Engineer: An isoleucine on a surface loop marks this site on the PPPDE domain-containing protein from Exophiala dermatitidis.

The target sequence is: MATYTVYIVSYTSIPIFHEGIYIEEKAGKGWLYHIIGGHGPGWQYEMKQRNNIENSKQYHDKYVQGKIAQTDFQKVDQVCRTIRMPQNEYRAGVSFQRDCRHWVREALTELENRGYFRRER

Our 76-residue minibinder starts as: DDDDDWLLEIYYRWFLRLYRKLRARIERAKRDGSMSPRELRRAEAELRELAYILAYGEYLMRLNRAKEAARRRRRQ

In silico complex, binder last:
Amino acid sequence: MATYTVYIVSYTSIPIFHEGIYIEEKAGKGWLYHIIGGHGPGWQYEMKQRNNIENSKQYHDKYVQGKIAQTDFQKVDQVCRTIRMPQNEYRAGVSFQRDCRHWVREALTELENRGYFRRER
Amino acid sequence: DDDDDWLLEIYYRWFLRLYRKLRARIERAKRDGSMSPRELRRAEAELRELAYILAYGEYLMRLNRAKEAARRRRRQ
Repeated sequence: MATYTVYIVSYTSIPIFHEGIYIEEKAGKGWLYHIIGGHGPGWQYEMKQRNNIENSKQYHDKYVQGKIAQTDFQKVDQVCRTIRMPQNEYRAGVSFQRDCRHWVREALTELENRGYFRRER
Repeated sequence: DDDDDWLLEIYYRWFLRLYRKLRARIERAKRDGSMSPRELRRAEAELRELAYILAYGEYLMRLNRAKEAARRRRRQ
């Protein structure tokens, strides 16, 4: 069965590293699923095609998470849209605030729970 | 050539807008007394946190410009 590789990609940003889910269709072509913003301005979900992500000036690294079947690829956006935004869950103190990195891990967990994402150790 | 290079600028603009709004609110409160001393201390602490975030963002933007300049020189 044809599969695509699923990554977490990290970027240098403020106030901390920014992260997203990156799914590579083929060399140099893939899709980024992430939330942008912060508790001040508010979080917005974005799905965007990204080519050659290693060439971005803010690129830090990418981390293989596993695989998704090509036939399940279209489900990723639908699942990501079900994941709650941090601005809807206020918590006191910086150490308890959800951000783009928590959202990424929650989205991957949900994709796994629905049987779309196969996590690799 | 991909526009993920705009992520830092997007975040920076958003924090700058927040910083400016909070600063204006603090200055207004100093004139009209609408904040207690405790509220004012909290608001000023938040403003300092935003200033730190913005300063770090400015540093990262300078670093990105240096990377771009280096890339252009290699292409020559």

How do they meet?

Analyst: All structures and binding effects here are computed predictions, not experimental measurements. That isoleucine, target Ile14, lies against both binder helices, while the binder's acidic N-terminus pairs with target Lys48, Arg50 and Lys57. Each variant is compared with the parent sequence, the best design so far.

Engineer: What does tyrosine in place of Trp6, early in the first helix, do?

Analyst: The modelled interface improves. Tryptophan only grazes target Gln58, whereas tyrosine hydrogen-bonds to target Glu46, suggesting that its hydroxyl suits this polar spot. Tyr6 is kept.

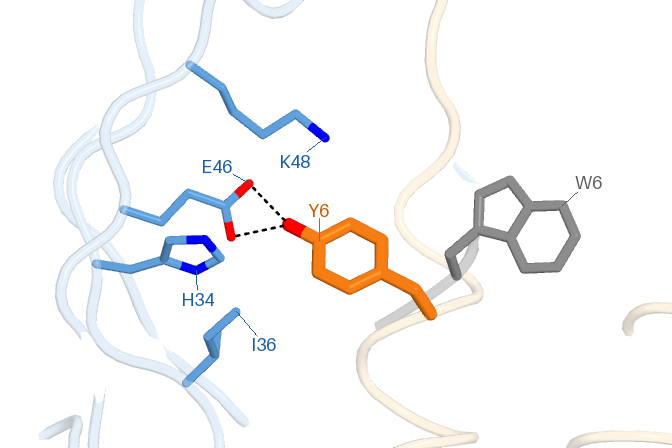
Tyrosine (orange) in place of Trp6 (gray), with target His34, Ile36, Glu46 and Lys48 in blue. In every panel, a dashed line is a polar contact in that particular model; some don't hold up in repeat predictions, and the text doesn't count them.

Engineer: And isoleucine in place of Asp3 and Glu68, with methionine in place of Leu8?

Analyst: That variant is far less likely to bind, by the model, and has no reliable placement. In the parent sequence both acids form salt bridges with target Lys57, and Leu8 touches target Ile14. Losing the charges may matter, but no change is isolated.

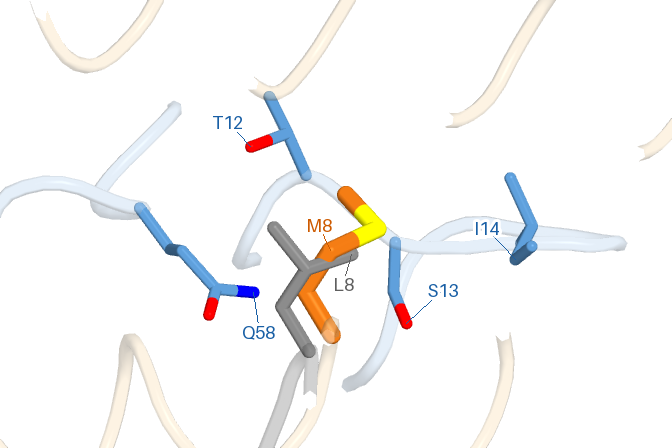
Methionine in place of Leu8, with target Ser13, Ile14 and Gln58.

Engineer: Tyrosine in place of Asp5, where the first helix begins?

Analyst: It is predicted to be harmful. The ring reaches target His34, Ile36 and Arg50, but this packing apparently cannot repay the lost salt bridge to target Lys57.

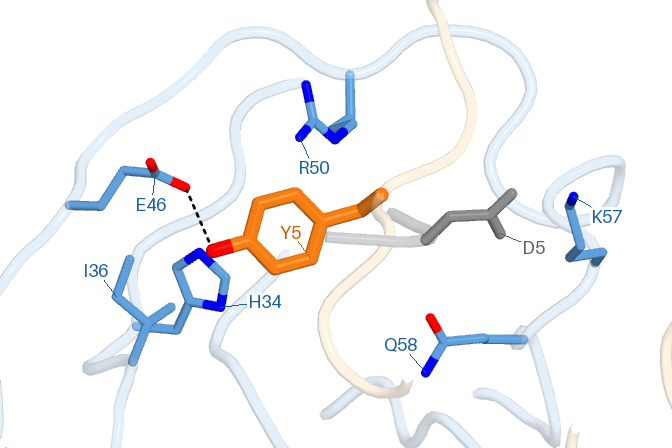
Tyrosine in place of Asp5, with target His34, Ile36, Arg50 and Lys57.

Engineer: What about glutamate in place of Asp2, in the N-terminal loop?

Analyst: It is predicted to be harmless, with no real gain, so Asp2 stays. A backbone hydrogen bond to target Arg50 gives way to glancing contact, suggesting that this bond matters little.

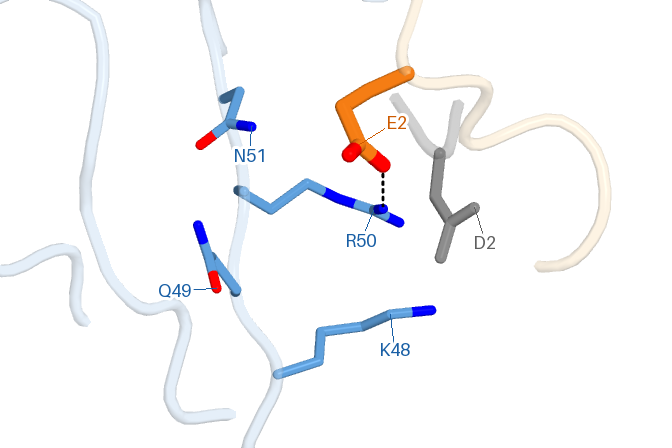
Glutamate in place of Asp2, with target Arg50 and Asn51.

Engineer: In the second helix, isoleucine in place of Lys67 and aspartate in place of Glu68?

Analyst: This is a better predicted binder, and both changes carry forward. Ile67 still touches target Lys57, though the hydrogen bond to its backbone goes, and Asp68 preserves the salt bridge. Removing a positive charge beside that lysine may help, but the credit cannot be divided.

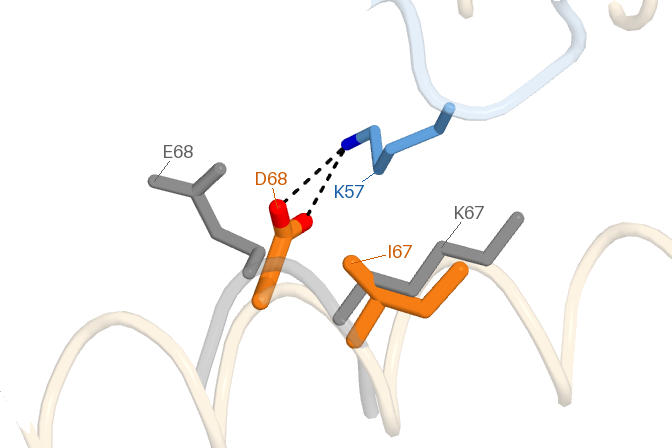
Isoleucine in place of Lys67 and aspartate in place of Glu68, with target Lys57.

Engineer: Back in the first helix, alanine in place of Ile10?

Analyst: Binding is more likely, by the model, so Ala10 joins the parent sequence. Isoleucine rests on target Gly37, while alanine only brushes that loop. Binder Trp14 trades target Gly40 and Pro41 for Gly37 and Trp43, so the smaller side chain may make room for its neighbour.

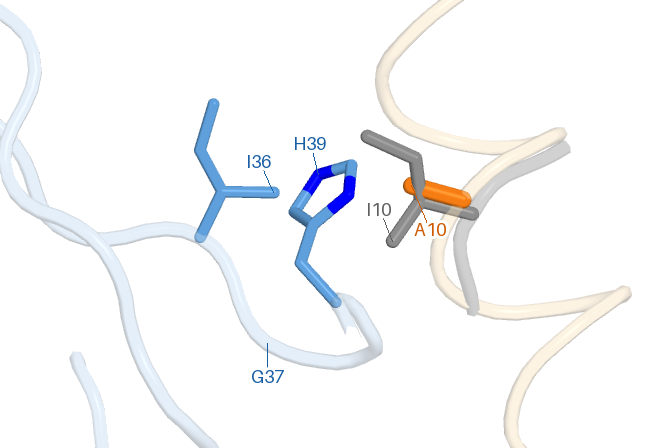
Alanine in place of Ile10, with target Ile36, Gly37 and His39.

Engineer: Glutamate in place of Asp2, asparagine in place of Tyr11 and valine in place of Ile26?

Analyst: The modelled interface deteriorates. Binder Tyr11 lies against target Ile14, His18, Gly37 and Trp43; asparagine keeps only Ile14, hydrogen-bonding to its backbone. Glu2 retains the salt bridge to target Arg50 but loses Asn51, and position 26 makes no lasting contact either way. The missing ring is a plausible cause.

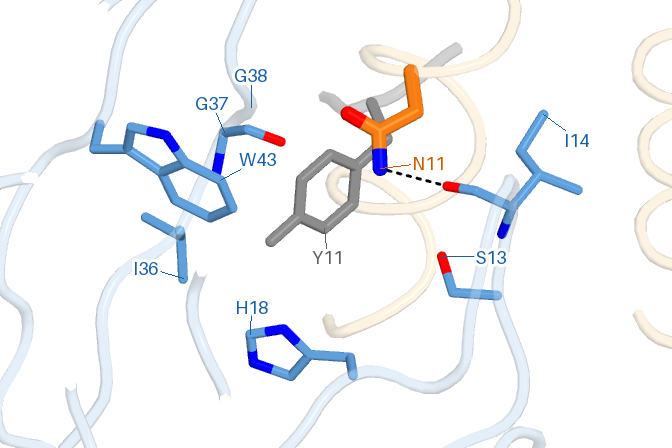
Asparagine in place of Tyr11, with target Ile14, His18, Gly37 and Trp43.

Engineer: Suppose glutamate in place of Asp2 and asparagine in place of Tyr11 come with proline in place of Tyr6?

Analyst: That gives a much poorer predicted binder. Asn11 again gives up the ring's broad packing, Glu2 scarcely reaches target Arg50, and Pro6 loses tyrosine's contacts with target Ile36 and Glu46. Proline may also reshape the start of the helix.

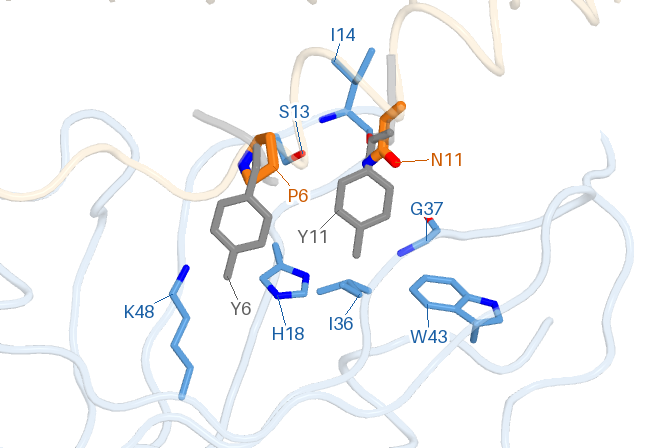
Asparagine in place of Tyr11 and proline in place of Tyr6, with target Ile14, His18 and Ile36.

Engineer: How about threonine in place of Asp2, leucine in place of Phe15 and phenylalanine in place of Tyr56?

Analyst: Together they are predicted to be helpful, and all are kept. Thr2 touches target Arg50 without the salt bridge. Leu15 keeps target Tyr90 but leaves Ile14 and Pro15, while Phe56, on the second helix, adds target Phe17 to its Ile14 contact. Binder Asp3 gains hydrogen bonds to target Ser56 and Lys57, as binder Tyr6 loses its bond to Glu46. The nonpolar surfaces may fit better, though this variant cannot show which change matters.

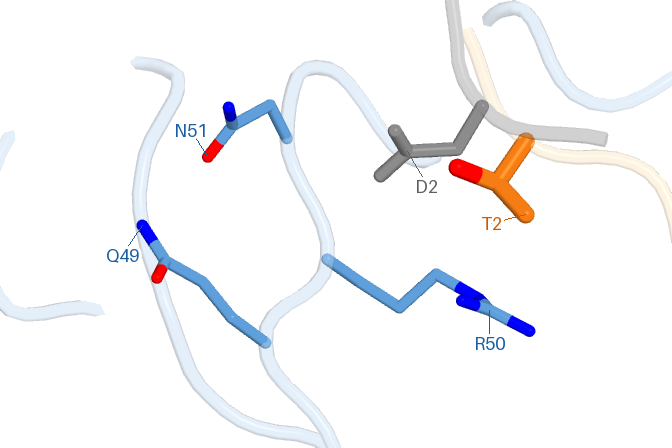
Threonine in place of Asp2, with target Gln49, Arg50 and Asn51.

Engineer: Proline in place of Asp5, with serine in place of Arg71?

Analyst: The modelled interface deteriorates sharply, and the binder shifts. Proline loses the salt bridge to target Lys57, and serine, late in the second helix, loses arginine's hydrogen bond to the backbone of target Asn55. Either link may help position the binder.

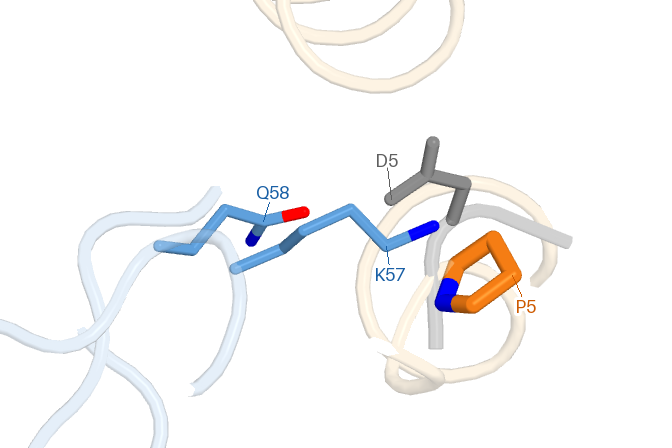
Proline in place of Asp5, with target Lys57 and Gln58.

Engineer: What happens with phenylalanine back in place of Leu15?

Analyst: Binding becomes far less likely, by the model. The ring keeps target Tyr90 and regains Ile14 and Pro15, yet binder Asp3 loses its hydrogen bonds and Thr2 leaves target Arg50. Leucine therefore matters in this parent sequence, perhaps because extra bulk alters how the whole helix sits.

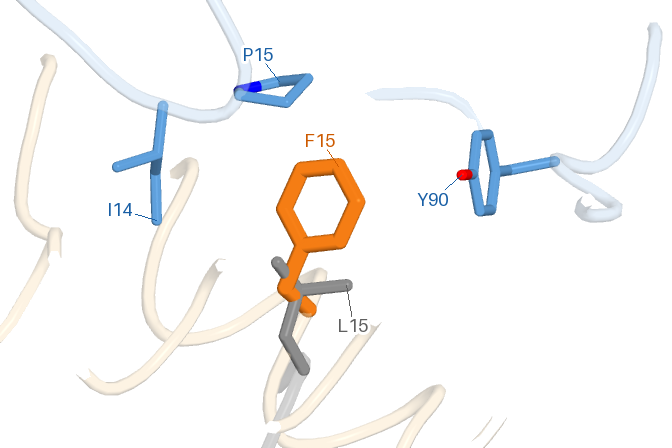
Phenylalanine in place of Leu15, with target Ile14, Pro15 and Tyr90.

Engineer: And asparagine in place of Tyr11 on its own?

Analyst: It is predicted to be very harmful. The binder's tyrosine now spans target Ile14, Pro15, Gly38, His39 and Pro41, and hydrogen-bonds to the His39 backbone. Asparagine holds only Ile14, and seems too short to bridge the two loops.

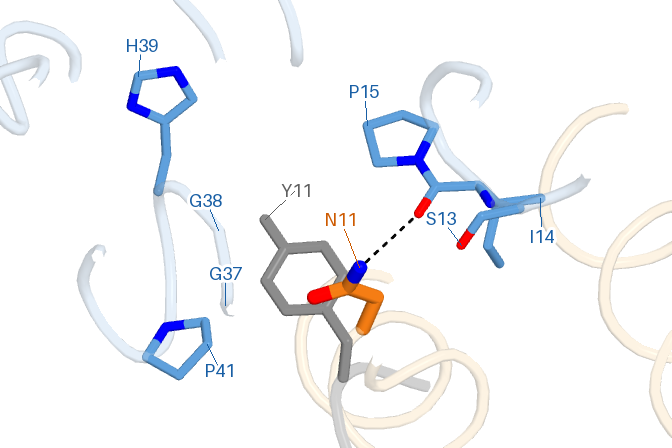
Asparagine in place of Tyr11, with target Ile14, Pro15, His39 and Pro41.

Engineer: Glutamate in place of Asp4, just before the first helix?

Analyst: The result is a far poorer predicted binder. Aspartate pairs with both target Lys48 and Arg50. Glutamate keeps Arg50 but reaches target Ser56 and Lys57, while the binder shifts and its Asp3 turns to Lys48 and Arg50. Since the charge is unchanged, side-chain length probably matters.

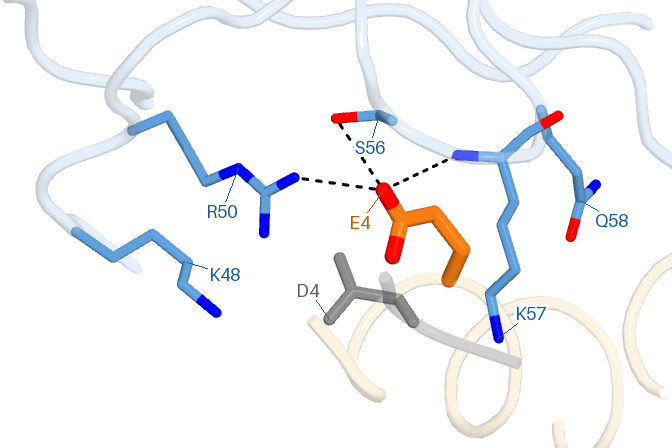
Glutamate in place of Asp4, with target Lys48, Arg50, Ser56 and Lys57.

Engineer: Glutamine in place of Asp3, plus tryptophan in place of Ile67?

Analyst: The modelled interface deteriorates badly. Glutamine forfeits the hydrogen bonds to target Ser56 and Lys57, while tryptophan simply touches Lys57, as isoleucine does. Binder Asp4 also loses target Lys48, and binder Arg71 loses Asn55. The missing acid or the added bulk could be responsible.

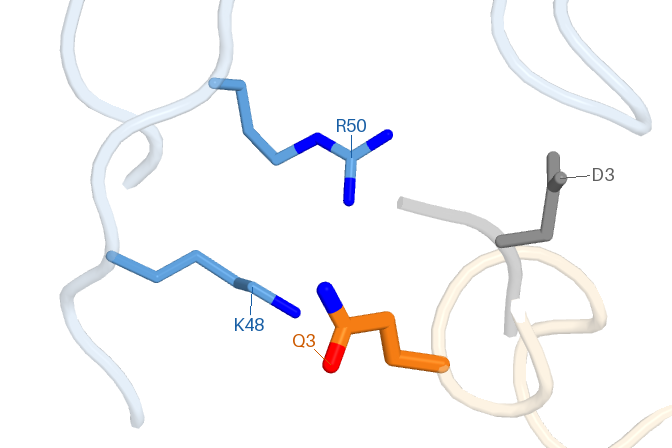
Glutamine in place of Asp3, with target Lys48 and Arg50 and the old binder laid onto the new pose.

Engineer: Along the second helix, tryptophan in place of Glu49 and Asn64, with alanine in place of Ile67?

Analyst: This variant is much less likely to bind, by the model. In the parent sequence, Glu49 hydrogen-bonds to the backbone of target Gly93 and Val94, Asn64 bonds to target Gln58, and Ile67 meets Lys57. Large rings may suit these polar spots poorly, but the variant's placement is too uncertain to tell.

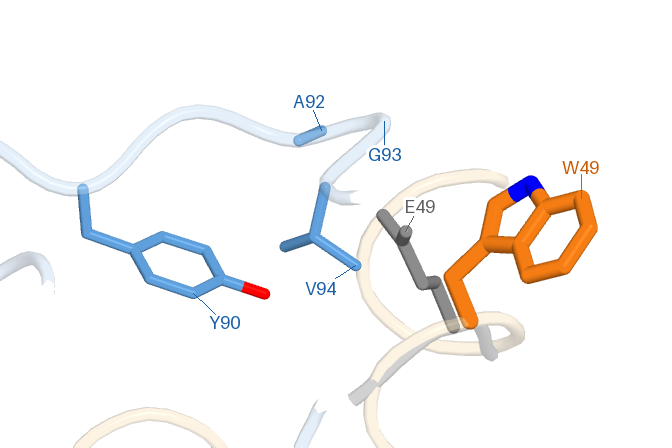
Tryptophan in place of Glu49, laid onto the earlier design's pose, with target Tyr90, Ala92, Gly93 and Val94.

Engineer: Histidine in place of Leu8 and phenylalanine in place of Glu49?

Analyst: The pair is predicted to be strongly harmful. Histidine leaves target Ile14 and Gln58 for Ile36 and Gly37. Phenylalanine cannot reproduce glutamate's hydrogen bonds and finds no stable partner. Either loss could explain the result.

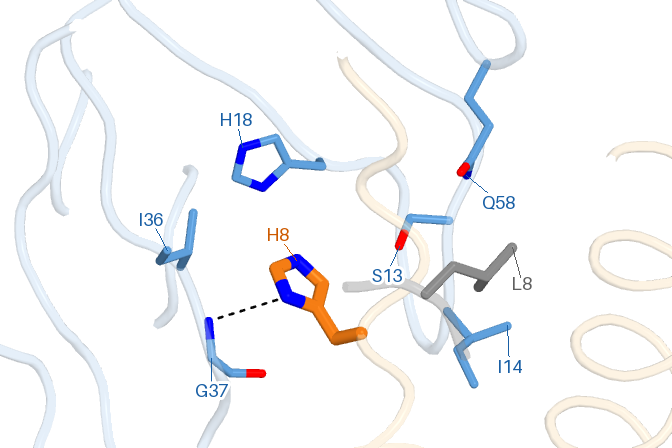
Histidine in place of Leu8, with target Ile14, Ile36, Gly37 and Gln58.

Engineer: What of threonine in place of Phe56 and glutamate in place of Arg71?

Analyst: It is a much poorer predicted binder, and sits differently. Threonine keeps target Ile14 but loses Phe17, and glutamate drops the bond to target Asn55. Together these losses probably loosen the second helix's hold.

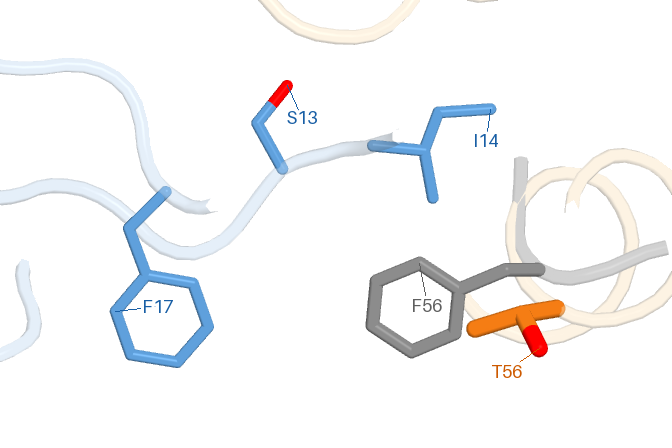
Threonine in place of Phe56, with target Ser13, Ile14 and Phe17.

Engineer: Tyrosine in place of Leu15?

Analyst: The modelled interface deteriorates greatly. Tyrosine exchanges target Tyr90 for Ile14 and Pro15, and binder Thr2 and Asp3 lose contacts, as they do with phenylalanine. Both results suggest that an aromatic ring is too bulky here.

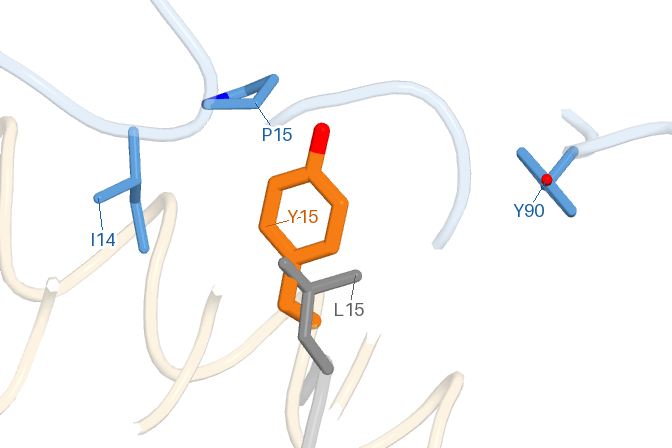
Tyrosine in place of Leu15, with target Ile14, Pro15 and Tyr90.

Engineer: Which design comes out best?

Analyst: The one carrying Thr2, Tyr6, Ala10, Leu15, Phe56, Ile67 and Asp68. It is a far better predicted binder than the start, with a confidently modelled interface.

Its sequence is: DTDDDYLLEAYYRWLLRLYRKLRARIERAKRDGSMSPRELRRAEAELRELAYILAFGEYLMRLNRAIDAARRRRRQ

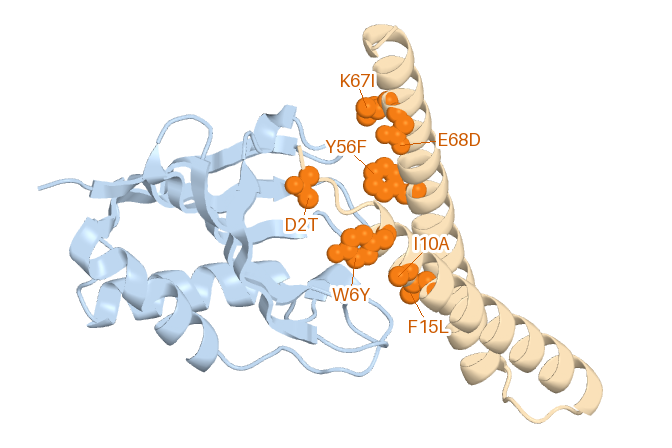
The final complex, with the target pale blue, the binder pale orange and side chains that differ from the start as orange spheres.

Engineer: So what does this target want from a binder?

Analyst: The predictions favor nonpolar packing around target Ile14 from binder Leu8, Ile53 and Phe56, with binder Tyr11 bridging to the target's His39 loop. They prefer small alanine at binder position 10 and leucine at 15, against target Tyr90.

Around that core they favor short acids: binder Asp4 for target Lys48 and Arg50, and binder Asp3, Asp5 and Asp68 around target Lys57. Binder Glu49 and Arg71 hydrogen-bond to target backbone, though neither is changed alone.

They argue against an aromatic ring at binder position 15, asparagine at 11, a longer acid at 4, and stripping away the acids around target Lys57, even where the replacement makes new contacts.